Client: The target is a WYL domain-containing protein from Thermicanus: MRVLLRKALSQQRPIEVIYLDEKGLLTQRVIQVYHFDETHLFGYCFLRREPRTFRLDRILAMTETGKKRSKKIPV

The starting nanobody, numbered sequentially along its chain, is: QVQLQESGGGLVQPGGSLRLSCAASGFTFSILIMRWYRQAPGEEREFVAFIYLKTGLINYADSVKGRFTISRDNGKNTLYLQMNSLKPEDTAVYFCVANDRDDRDSWGQGTQVTVSS

Consultant: Every structure here, and every verdict on whether a mutation strengthens, weakens or maintains binding, is computed rather than measured.

Client: What does R35S do in the nanobody's CDR1?

Consultant: It is predicted to be harmful. A long, positive side chain becomes a small polar one, but neither version has a reliable placement on the target, so contacts cannot say why. The starting design remains the running best.

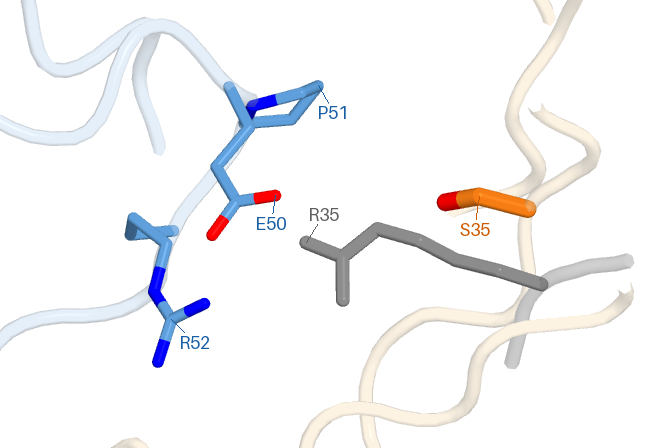
R35S with target E50, P51 and R52; close-ups show the old side chain in gray, the new one in orange and target residues in blue. Dashes in these pictures mark polar contacts in a single prediction; the discussion ignores those that don't recur across predictions.

Client: And R101V, in CDR3?

Consultant: This mutation is predicted to be helpful and gives a new running best. The nanobody now takes a definite position, with V101 resting against target H40 and hydrogen bonding to it through the backbone. A compact, uncharged side chain may fit beside that ring more easily than arginine.

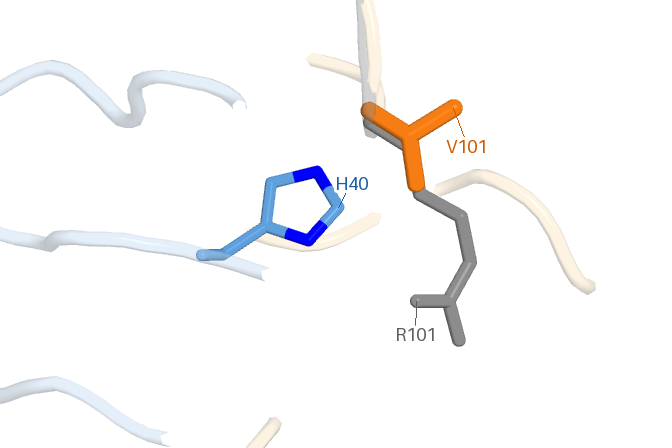
R101V with target H40.

Client: What about D103A in the same loop?

Consultant: It is predicted to be very harmful, so D103 stays. The aspartate forms salt bridges with target R48 and R52, plus a backbone hydrogen bond to R52. With alanine, the model no longer settles on a complex, suggesting that the negative charge anchors CDR3 to these arginines.

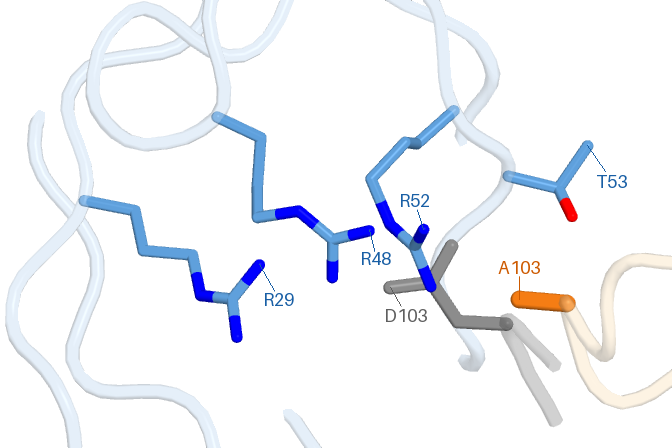
D103A with target R29, R48, R52 and T53.

Client: How does a design with L32I in CDR1 and F50W in CDR2 fare?

Consultant: The pair is predicted to be harmless, with no gain, and is not kept. Isoleucine touches target H40 and T53 just as leucine does. Tryptophan retains phenylalanine's contacts with target F42 and P51, and trades I73 and V75 for Y34. Both swaps preserve the side chain's character, which may explain the tolerance.

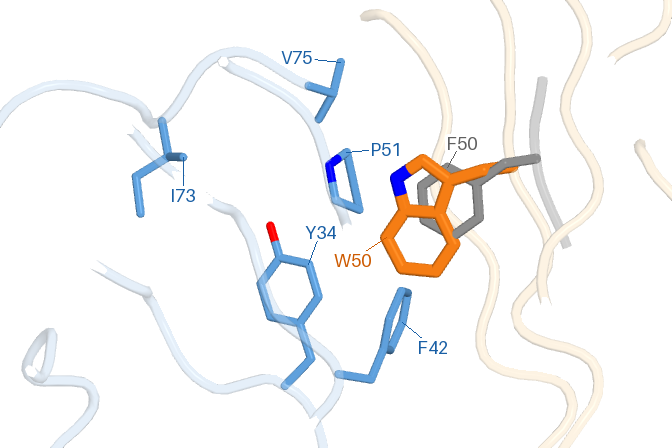
F50W with target Y34, F42, P51, I73 and V75.

Client: Suppose CDR2 takes F50I and Y52Q together?

Consultant: That is predicted to be strongly harmful, and both are dropped. In the running best, F50 lies against target F42, P51, I73 and V75, and Y52 against target H35 and F42. Without the two rings, no dependable complex emerges. Lost aromatic packing is a plausible cause, though the blame cannot be divided.

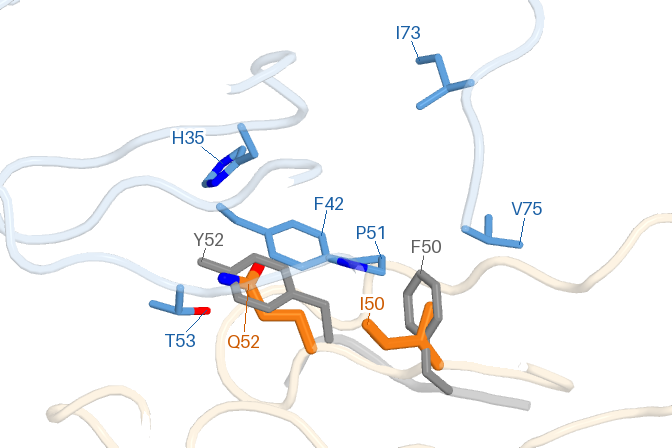
F50I and Y52Q with target H35, F42, P51, T53, I73 and V75.

Client: And D100R with D105N, in CDR3?

Consultant: Together they are predicted to be very harmful, so both aspartates remain. D100 only grazes target T53, while D105 forms a salt bridge with target R52 despite sitting near the negative E50. The mutant's placement is uncertain. A more positive loop may be a poor match for the target's arginines, but neither mutation is isolated.

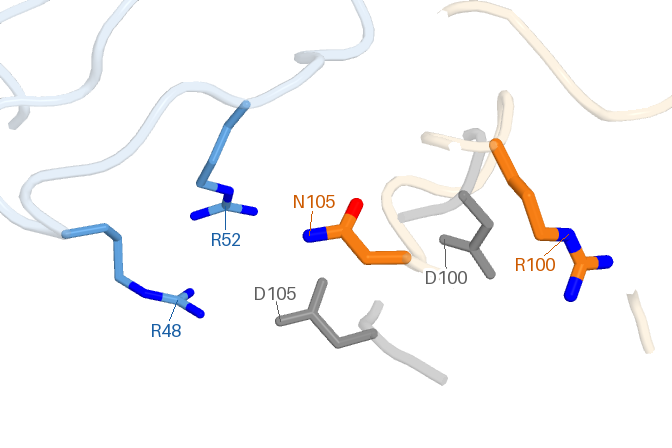
D105N and D100R with target R48 and R52.

Client: What happens with T55V in CDR2?

Consultant: It is predicted to be harmful and is set aside. Threonine leans on target H35, whereas the valine design has no trustworthy placement. The two side chains are similar in size, so threonine's polarity may matter, although no hydrogen bond is evident.

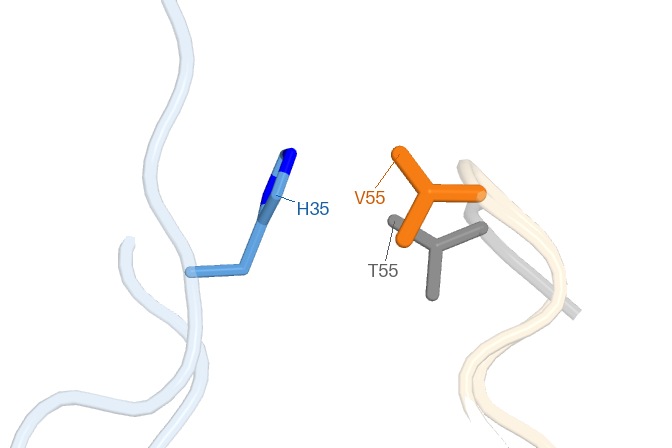
T55V with target H35.

Client: How about Y52F in CDR2 with D102S in CDR3?

Consultant: This combination is predicted to be severely harmful, and the running best stands. It removes the hydroxyl from the ring touching target H35 and F42, along with the charge that pairs D102 with target R55. The complex becomes uncertain, and either loss could be responsible.

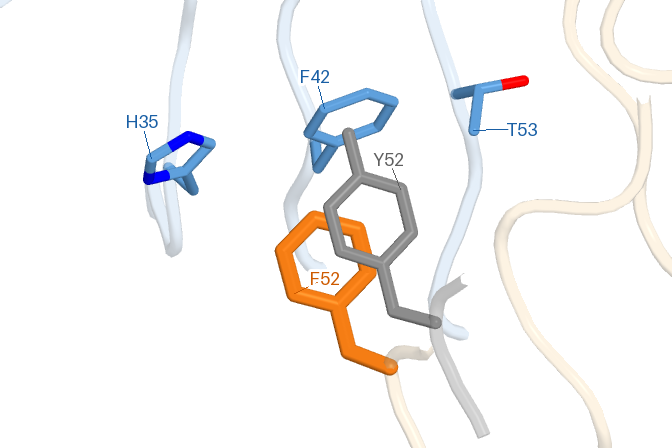
Y52F with target H35, F42 and T53.

Client: What does G56N do in CDR2?

Consultant: It is predicted to be harmless. Neither glycine nor asparagine makes a consistent contact with the target, which fits the unchanged outcome. Glycine stays.

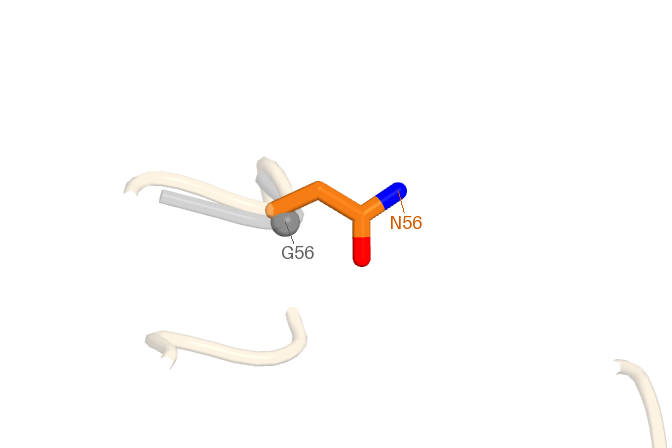
G56N, with no target residue near enough to draw.

Client: And N59Y in CDR2 with D102H in CDR3?

Consultant: These are predicted to be very harmful together and are not kept. N59 hydrogen bonds to the backbone of target I73 and touches V75, while D102 has its salt bridge to target R55. The mutant cannot be placed reliably. Tyrosine may be too bulky, or histidine may miss the charge pairing; this design cannot separate the two.

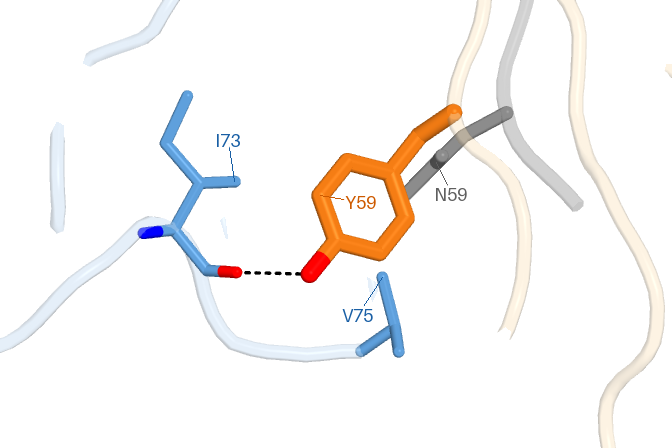
N59Y with target I73 and V75.

Client: What about Y52L alone?

Consultant: Leucine there is predicted to be highly harmful, so tyrosine remains. The packing against target H35 and F42 gives way to an uncertain complex. Hydrophobicity alone appears insufficient beside those two rings.

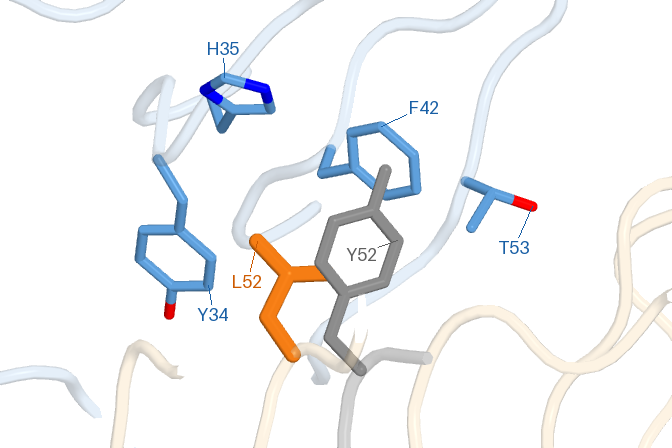
Y52L with target Y34, H35, F42 and T53.

Client: How does N99T in CDR3 turn out?

Consultant: It is predicted to be helpful and joins R101V in the running best. Both side chains only brush target R52 and T53, so the contact changes lie elsewhere. Binder D103 gains a hydrogen bond to the backbone of target T53, and binder K65 no longer sits near the like-charged target K72. However, binder R35 loses its salt bridge to target E50, and binder F50 loses touch with target I73. The benefit may be indirect, through the way CDR3 sits.

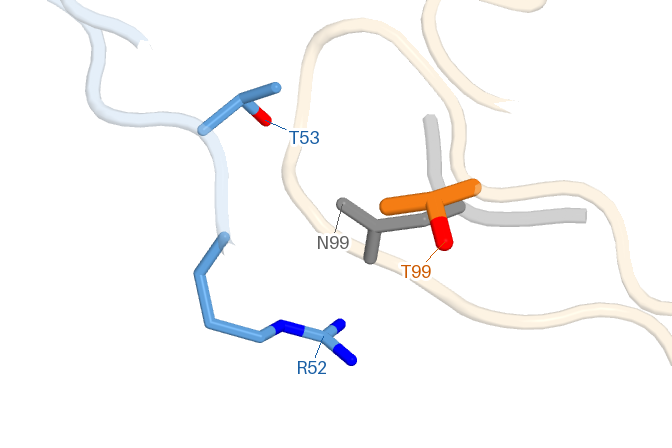
N99T with target R52 and T53.

Client: And Y52D on that design?

Consultant: It is predicted to be very harmful and is discarded. A short, charged side chain replaces the ring lying against target H35 and F42, and no clear placement remains. Aspartate probably cannot cover that aromatic patch.

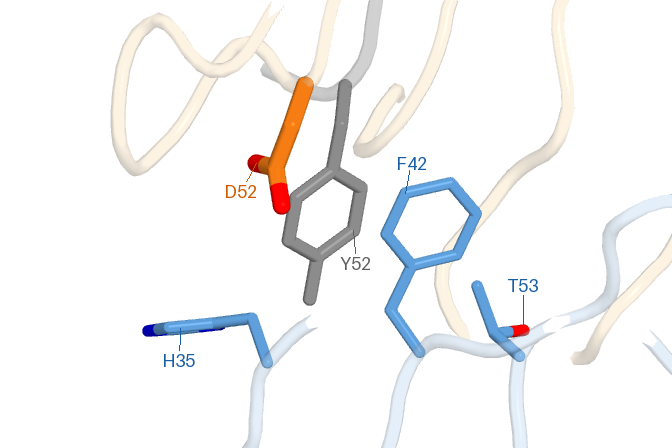
Y52D with target H35, F42 and T53.

Client: What does G56N do with T99 present?

Consultant: Again it is predicted to be harmless. Neither residue steadily engages the target, and the running best keeps glycine.

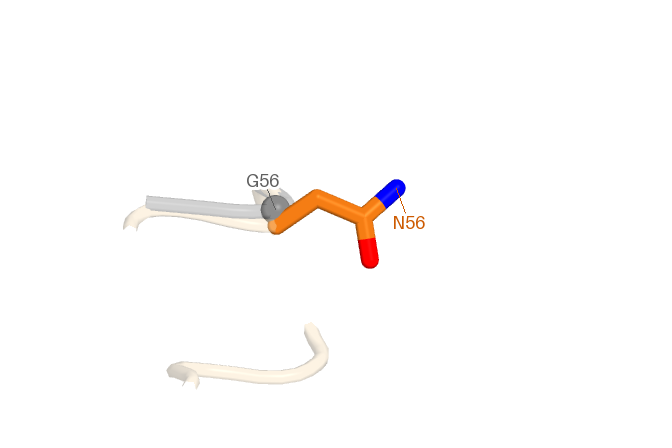
G56N, with no target residue in drawing range.

Client: What about L32D in CDR1?

Consultant: This one is predicted to be strongly harmful, so leucine stays. Aspartate makes a hydrogen bond to target T53 but gives up leucine's packing on H40 and T53. Hydrogen bonds from binder K54 to target T39 and from binder D103 to the target T53 backbone also disappear. The new polar contact seems a poor exchange for a nonpolar fit.

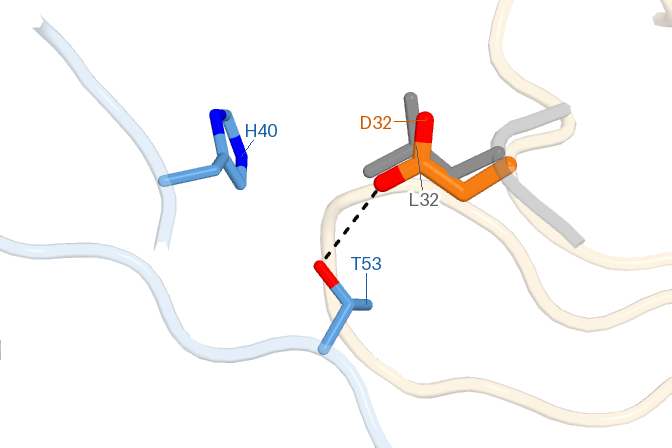
L32D with target H40 and T53.

Client: And Y52F by itself?

Consultant: Even alone, it is predicted to be very harmful and is rejected. Phenylalanine retains the ring that tyrosine sets against target H35 and F42, yet the complex becomes uncertain. That points to the hydroxyl, though the contacts don't reveal its role. It also means the earlier pairing with D102S says little about D102.

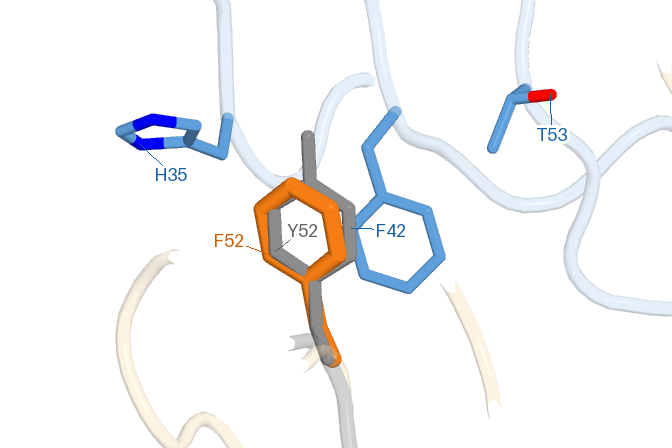
Y52F with target H35, F42 and T53.

Client: How does R35V in CDR1 fare?

Consultant: It is predicted to be severely harmful, and R35 is retained. Here arginine hydrogen bonds to the backbone of target P51, despite lying near the positive R52. The valine design has no dependable placement. Since serine also does worse, this position may need a long, polar side chain.

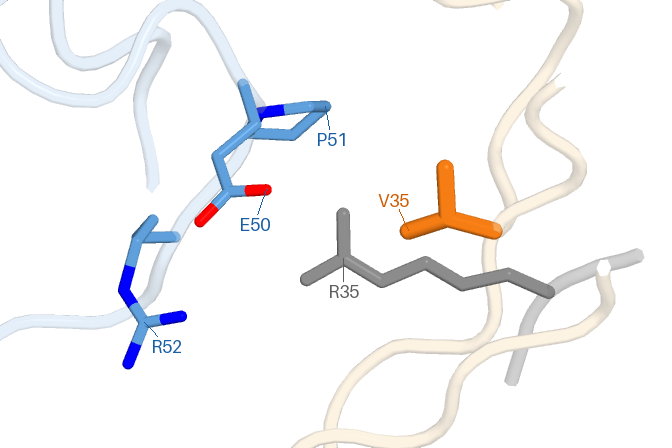
R35V with target E50, P51 and R52.

Client: What of F29S with I33L, both in CDR1?

Consultant: The pair is predicted to be helpful, and both enter the running best. Position 29 has no consistent target contact either way. L33 keeps isoleucine's packing on target F42 and T53 and adds P51, while binder R35 regains its salt bridge to target E50. In exchange, binder D62 loses a salt bridge to target K72, and binder D103 loses its bridge to target R48 and its packing on R52. A better fit at 33 is plausible, but neither mutation can be credited alone.

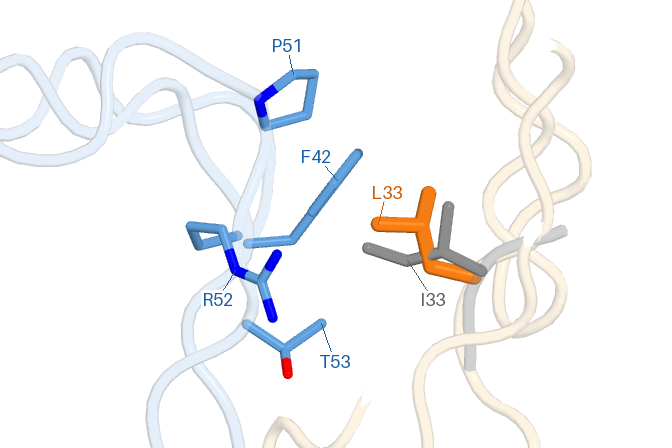
I33L with target F42, P51, R52 and T53.

Client: And G56N on this background?

Consultant: Once more it is predicted to be harmless, with no lasting target contact before or after. It is not carried forward.

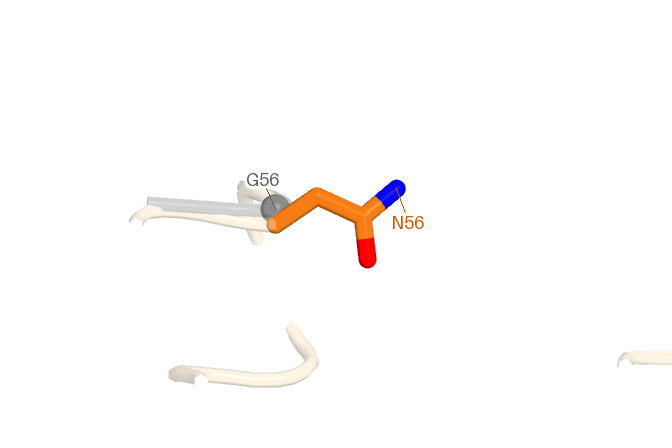
G56N, with no target residue close enough to show.

Client: Which design is best overall?

Consultant: The one carrying F29S, I33L, N99T and R101V. It is predicted to be far better than the start, with moderate confidence in its modelled interface: QVQLQESGGGLVQPGGSLRLSCAASGFTSSILLMRWYRQAPGEEREFVAFIYLKTGLINYADSVKGRFTISRDNGKNTLYLQMNSLKPEDTAVYFCVATDVDDRDSWGQGTQVTVSS

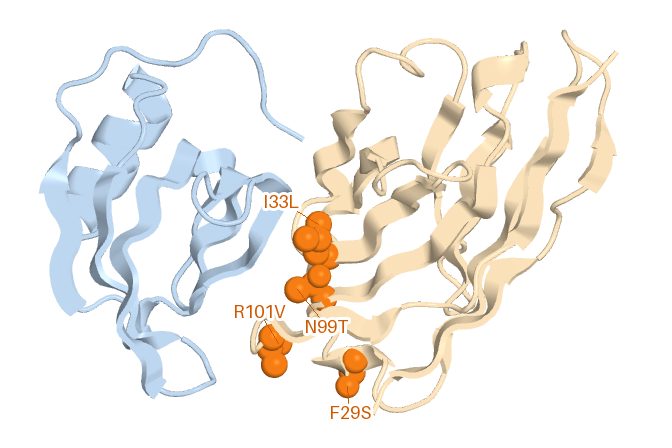
The whole final complex, with the target in pale blue, the binder in pale orange and side chains that differ from the start as orange spheres.

Client: So what does this target want from a binder?

Consultant: The predictions favor aromatic and nonpolar cover for target Y34, H35, F42 and P51, supplied by binder L33, F50, Y52 and L57. Position 52 prefers tyrosine to everything tried, while 50 tolerates tryptophan, at least alongside L32I. Target H40 suits aliphatic neighbors at binder positions 32 and 101.

They also favor complementary charges around that patch. Binder aspartates 102, 103 and 105 face target R55 and R52, with the clearest evidence for D103. Binder R35 pairs with target E50, and binder K54 with target D37, though K54 is never varied. In the nanobody, threonine is preferred at 55 and 99, and 56 accepts glycine or asparagine.

The changes they disfavor are shortening R35, putting an acid at 32, replacing Y52 even with phenylalanine, and stripping negative charge from CDR3.